# Side-chain edits in a minibinder against an IrrE N-terminal-like domain-containing protein

The target was an IrrE N-terminal-like domain-containing protein from Bacilli.

Target sequence: MTYDRLIMEYPHIKIIEKVLPKGLPGLYYDNVIEIDKFIDKYEKHCILAEELGHYETTYGDITDLNDMRSVKLELIARRWGYEKIVSLDQLIDCYEKGQTTLEEVCTNLEVTPEYLKNVIDYYIEKYGLFKLHKEYRITFEPLSIKRVEKED

Starting binder sequence: MDPYIKALVIRFYKRGASQEAVVDLFRYIVEEAGLNEEGKEELRRLVRAVFSDYPESLFEELAKI

All structures and binding outcomes described here were computed, and none was measured.

Trial 1. The A63E variant was predicted to bind about as strongly as the starting design. Binder position 63, in helix 4, made no lasting contact with the target as either alanine or glutamate, so the added charge probably had nothing to act on. The edit was not kept.

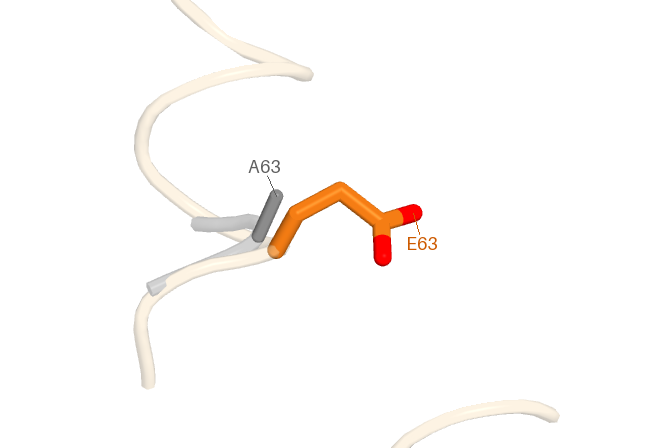
Close-up of A63E, with the old side chain in gray and the new one in orange; target residues, blue in the close-ups, are too distant to appear here. Each close-up shows one of several predicted models, with close polar atoms joined by dashes; the text counts only contacts that most of the models share.

Trial 2. For K14R, much tighter binding was computed. In binder helix 1, Lys14 had hydrogen-bonded to the backbone of target Met68 and rested against Arg69. Arg14 preserved these contacts, also lay against target Ser70, Leu73 and Glu74, and formed a salt bridge with Glu74. Binder Arg11 gained contact with target His54 and Glu74 as well. Arginine's longer reach and broad guanidinium group likely let it engage a carboxylate that lysine had missed. This variant became the best design so far.

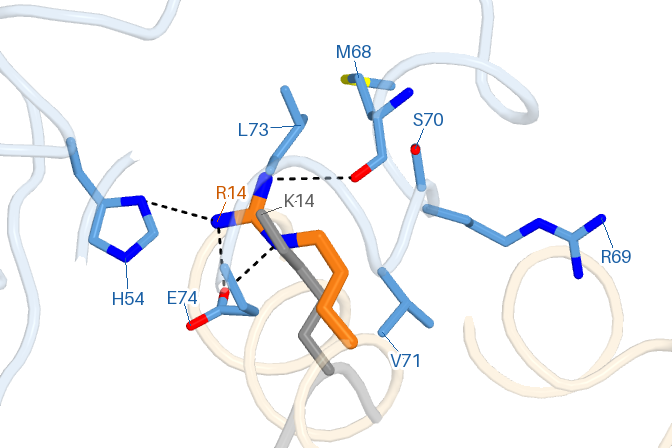
K14R beside target Met68, Arg69, Ser70, Leu73 and Glu74.

Trial 3. Relative to the best design so far, L25K was predicted to disfavor complex formation strongly. Leu25, in binder helix 2, had rested on target Pro21. The variant could not be placed reliably on the target, so its contacts were unknown, but a charged amine is plausibly a poor partner for a nonpolar proline ring. Leu25 stayed.

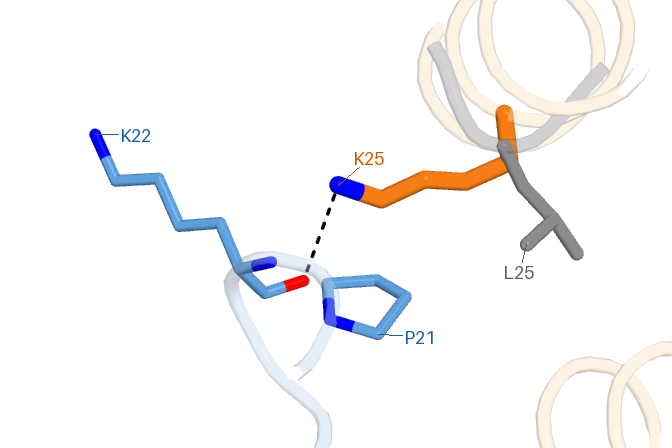
L25K near target Pro21 and Lys22.

Trial 4. The prediction for R14E was greatly weakened binding. Of the target contacts made by binder Arg14, Glu14 kept only Ser70, and it placed a negative charge near Glu74, the former salt-bridge partner. Binder Val50 and Ser52 also lost their hydrogen bonds to target Arg69. Repulsion and lost contacts apparently outweighed a new salt bridge from binder Arg15 to target Glu74. Arg14 was retained.

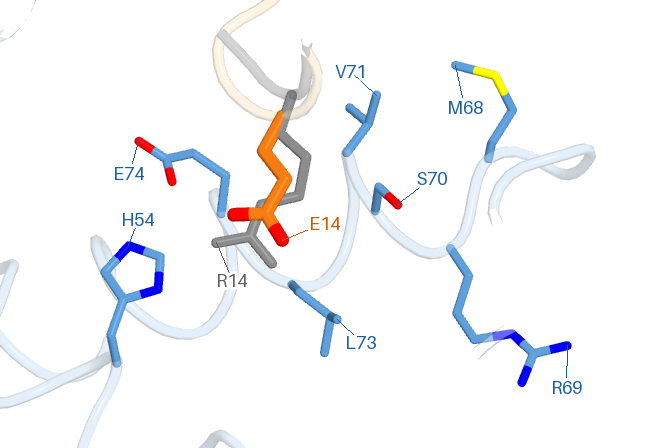
R14E with target Met68, Arg69, Ser70 and Glu74.

Trial 5. With K6T and F12D, the binder was predicted to hold the target far less firmly. In binder helix 1, Lys6 had touched target Met68, while Phe12 had covered target Pro21 and Leu24. No dependable model of the new complex emerged. A carboxylate facing that nonpolar surface was a likely cost, although the effects of the two edits could not be separated. Neither was kept.

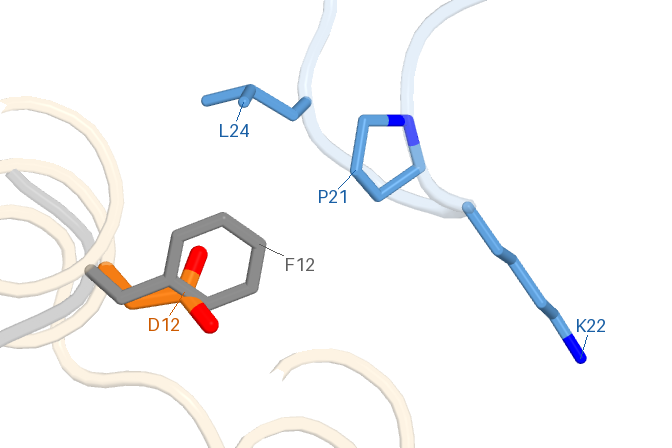
F12D beside target Pro21, Lys22 and Leu24.

Trial 6. The A49S variant was expected to bind about as strongly as the best design so far. Ala49, in binder helix 3, only grazed target Leu65 and Arg69, and serine did the same. Its hydroxyl seemed to find no useful partner, and the edit was dropped.

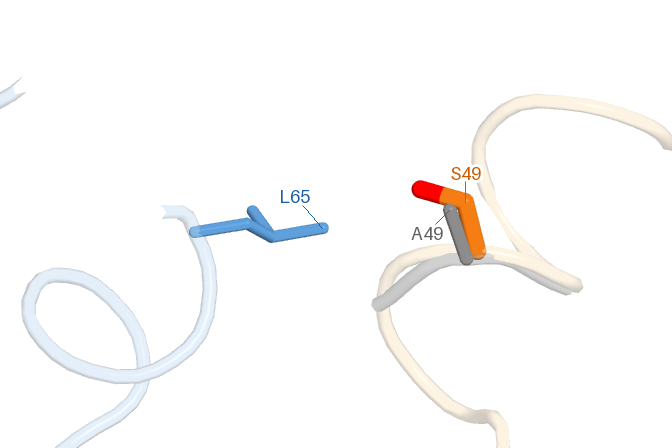
A49S near target Leu65.

Trial 7. For Y4I together with R14V, much weaker binding was computed. Tyr4, in binder helix 1, had lain against target Leu27, Tyr29 and Glu34 and hydrogen-bonded to Glu34, while binder Arg14 had paired with target Glu74. The variant's position on the target was uncertain. Isoleucine and valine side chains can make neither hydrogen bonds nor salt bridges, which may explain the decline, but the share due to each was unknown. Both edits were discarded.

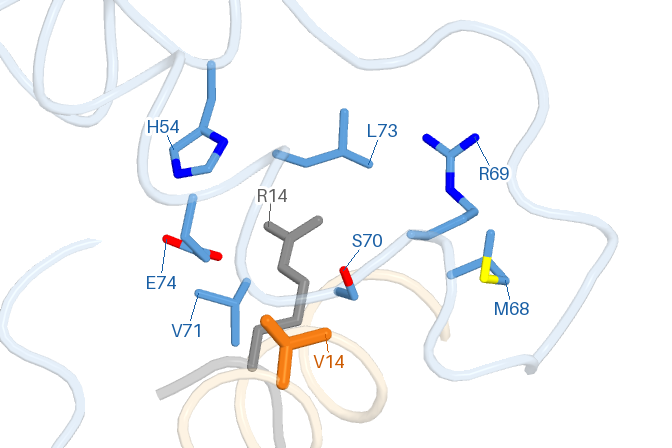
R14V with target Met68, Arg69, Leu73 and Glu74.

Trial 8. Together, A21L and Y28W were predicted to favor complex formation. Both lay in binder helix 2. Ala21 had made no lasting contact, whereas Leu21 reached target Lys22 and Gly23. Binder Trp28 sat on target Pro21, as tyrosine had, and binder Ala7 gained contact with target Tyr29. The larger side chains may have covered the target loop around Pro21 more fully, though neither could be credited alone. The double variant became the best design so far.

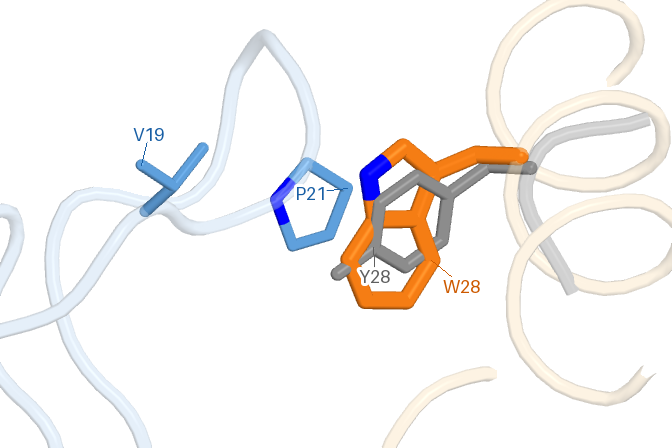
Y28W beside target Val19 and Pro21.

Trial 9. The prediction for R11K was essentially unchanged binding. Arg11, in binder helix 1, had formed salt bridges with target Glu51 and Glu74 and touched Leu27 and His54. Lys11 kept the bridges and the Leu27 contact, reached target Leu24 and hydrogen-bonded to His54, although binder Arg15 lost its salt bridge with target Glu50. In this setting either positive side chain appeared adequate, and Arg11 remained.

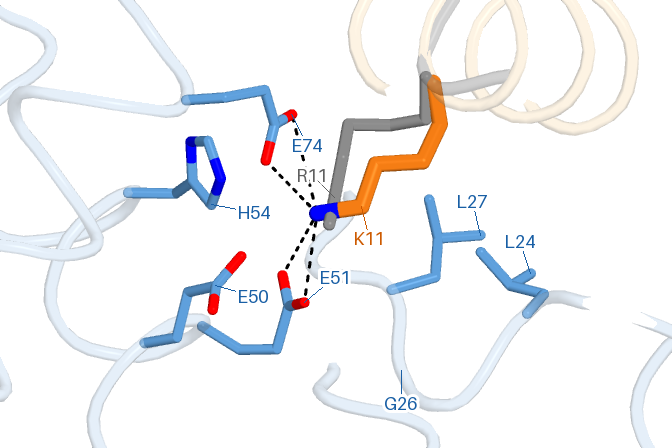
R11K among target Leu24, Leu27, Glu51, His54 and Glu74.

Trial 10. With F12I, the modelled binder held the target less firmly. Binder Phe12 had lain across target Pro21 and Leu24, but Ile12 met only Gly23. Binder Ala7 also lost target Tyr29, and new contacts elsewhere with target His54 and Arg69 did not make up the difference. Nonpolar character alone thus seemed insufficient, perhaps because a branched side chain could not span the loop as the flat ring had. Phe12 was retained.

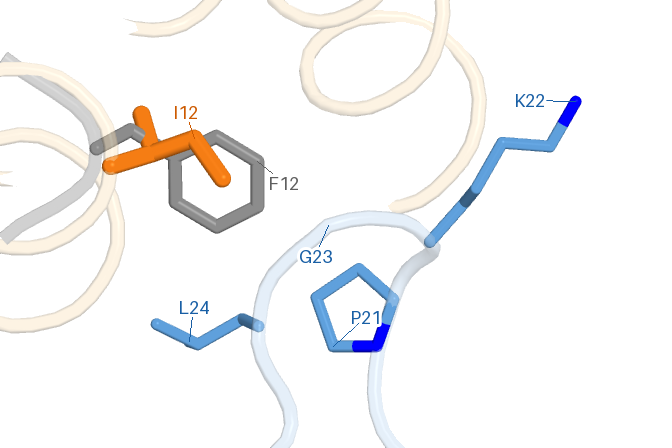
F12I beside target Pro21, Gly23 and Leu24.

Trial 11. The Y4R variant was predicted to bind more strongly than the best design so far. Binder Arg4 still rested against Tyr29 and Glu34 on the target's strands, but replaced tyrosine's hydrogen bond to Glu34 with a salt bridge. That pairing probably outweighed the lost contact with target Leu27 and the nearby positive charge of target Lys18. Among other shifts, binder Pro3 moved from target Tyr29 to Asp30, and binder Arg11 traded target Leu27 for Leu24 and gained a hydrogen bond to His54. The edit was carried forward.

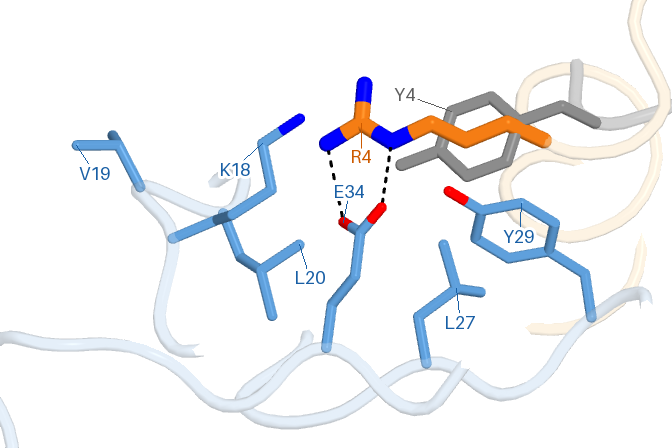
Y4R with target Lys18, Leu27, Tyr29 and Glu34.

Trial 12. For R4K, the computed binding was about the same. Binder Lys4 maintained the salt bridge with target Glu34 and the contact with Tyr29, added Leu27, and remained near Lys18. Elsewhere, binder Arg15 lost a hydrogen bond to the backbone of target Gly23, and binder Val50 no longer leaned on target Arg69. Positive charge at position 4 seemed to matter more than the group carrying it. Arg4 stayed.

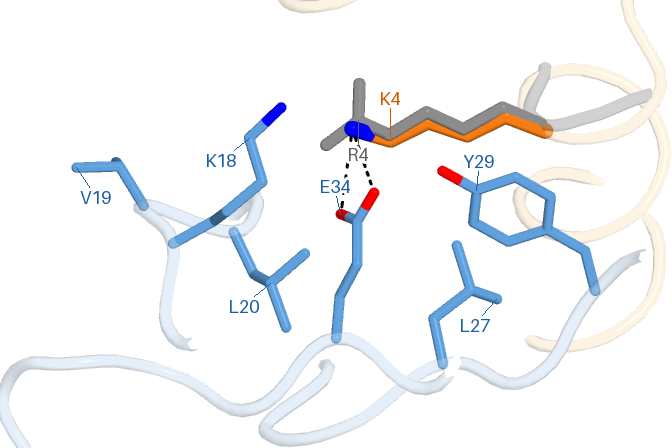
R4K beside target Lys18, Leu27, Tyr29 and Glu34.

Trial 13. L8M was predicted to leave complex formation largely unaffected. Leu8, in binder helix 1, had touched target Pro21 and Leu27, whereas Met8 touched Leu24 and Leu27. Binder Arg11 and Phe12 also exchanged some of their contacts. This nonpolar patch apparently accepted either side chain, and the edit was not adopted.

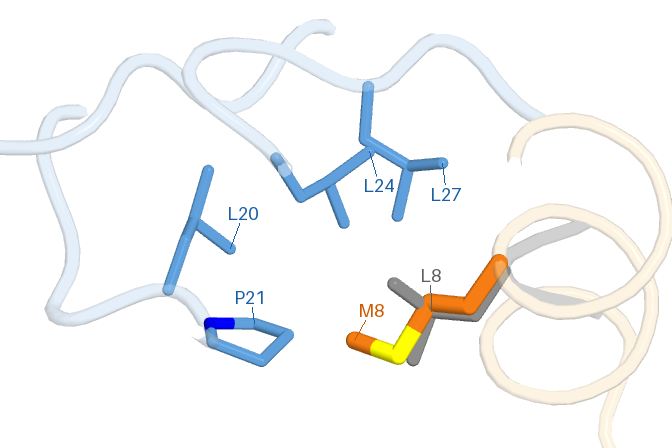
L8M among target Leu20, Pro21, Leu24 and Leu27.

Trial 14. The prediction for W28L with V50W was weakened binding. Binder Leu28 kept target Pro21 but lost Leu20, which Trp28 reached in the best design so far. In binder helix 3, Trp50 added target Met68 to valine's contacts with Leu65 and Arg69, but its backbone no longer hydrogen-bonded to Arg69. Binder Arg14 also lost its salt bridge with target Glu74. Reduced coverage at position 28, disruptive bulk at position 50, or both could have been responsible. Neither edit was kept.

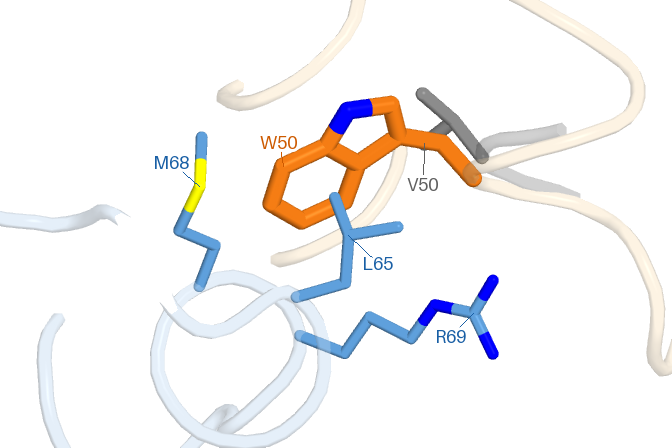
V50W beside target Leu65, Met68 and Arg69.

Trial 15. With A49V, the binder was expected to hold the target about as firmly. Binder Val49 settled against target Leu65, which alanine had only brushed. This extra contact at the edge of the interface seemed to add little, and Ala49 remained.

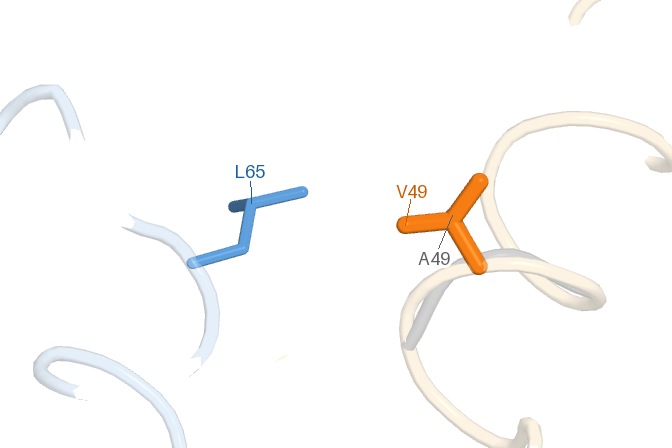
A49V near target Leu65.

Trial 16. The A7M variant was predicted to bind about as strongly as the best design so far. Ala7, in binder helix 1, had skimmed target Leu27, Tyr28 and Tyr29. Met7 made fuller contact with Leu27, while binder Val50 ceased to rest against target Arg69. There appeared to be room for the longer side chain but no net benefit, so it was not kept.

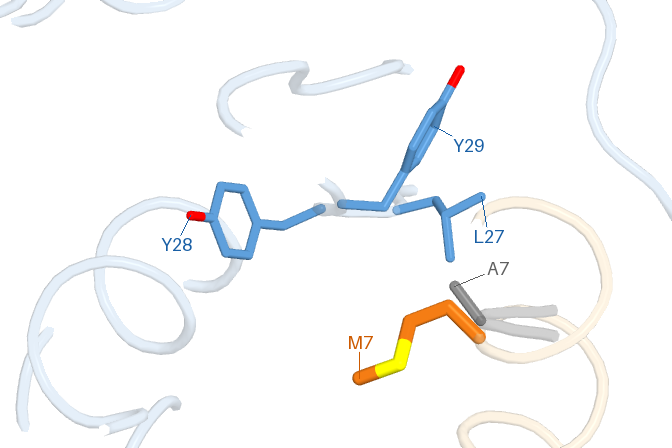
A7M beside target Leu27, Tyr28 and Tyr29.

Trial 17. For R11K, now in a binder carrying Arg4, weaker binding was computed. Binder Lys11 retained target Leu24 and the salt bridges with Glu51 and Glu74, but lost arginine's packing against His54 and Glu74 and its hydrogen bond to His54. Binder Arg15 lost its salt bridge with target Glu50 and its packing against Leu24 and Glu74. In trial 9 lysine had engaged target His54 and Leu27, so its failure to do so here may explain why the same edit fared differently. Arg11 was retained.

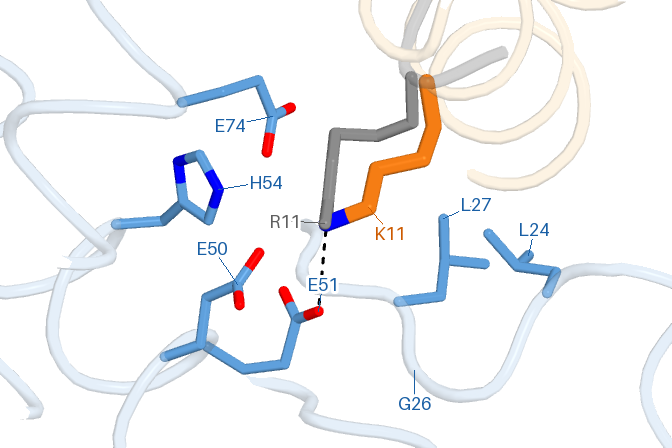
R11K with target Leu24, Glu50, Glu51, His54 and Glu74.

Trial 18. L21Q was predicted to leave complex formation much as it was. Binder Leu21 had touched target Lys22, whereas Gln21 found no stable partner, and binder Arg11 lost its hydrogen bond to target His54. Neither contact therefore seemed essential. This hinted that Trp28 had mattered more in trial 8, although Y28W was never tested alone. Leu21 stayed.

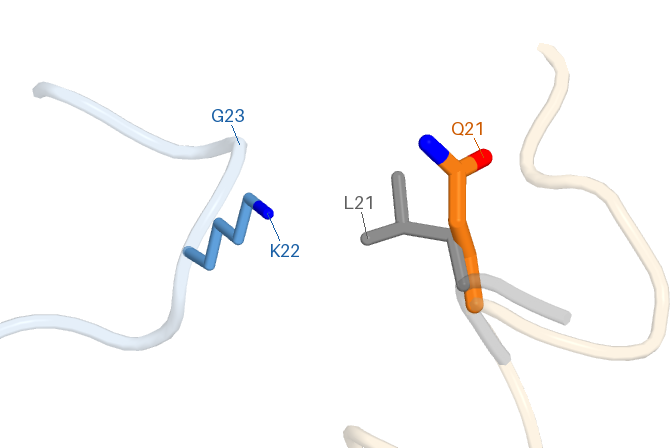
L21Q near target Lys22 and Gly23.

The best design overall was that of trial 11, which carried Y4R, K14R, A21L and Y28W. It was predicted to bind far more strongly than the starting design, and its interface was modelled with confidence.

Final binder sequence: MDPRIKALVIRFYRRGASQELVVDLFRWIVEEAGLNEEGKEELRRLVRAVFSDYPESLFEELAKI

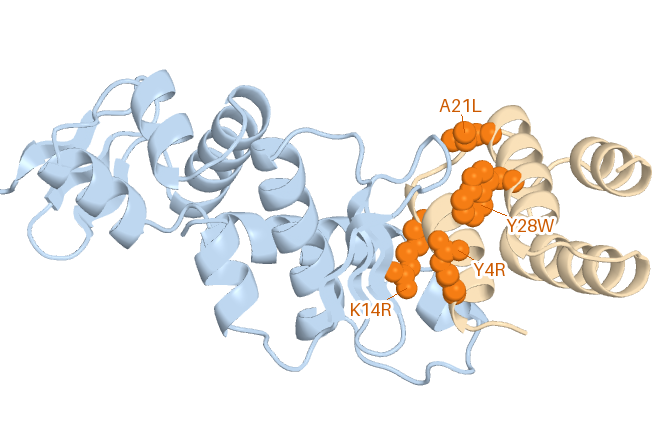
The whole final complex, with the target in pale blue, the binder in pale orange and the side chains that differ from the start as orange spheres.

The predictions favored a binder whose first helix offered positive side chains to the target's glutamates. Arginine at binder position 14, paired with target Glu74, gave the largest gain. Binder position 11, facing target Glu51, His54 and Glu74, was served more consistently by arginine than by lysine, while position 4 accepted either opposite target Glu34. Binder Arg15 paired with target Glu50, but was never varied.

The predictions also favored nonpolar cover for target Leu20, Pro21, Leu24 and Leu27. On the binder, this came from leucine or methionine at position 8, phenylalanine at 12, leucine at 25 and, with less direct evidence of benefit, tryptophan at 28. Binder Ile10, Tyr13 and Val50 met the target surface formed by Leu65, Met68 and Arg69, though none was tested alone. Single edits at binder positions 7, 21, 49 and 63 made little difference.

The changes to avoid, by these predictions, were a negative charge at binder position 14, lysine in place of Leu25 and loss of the aromatic ring at 12. The pairing of a smaller residue at 28 with a bulky one at 50 was also disfavored.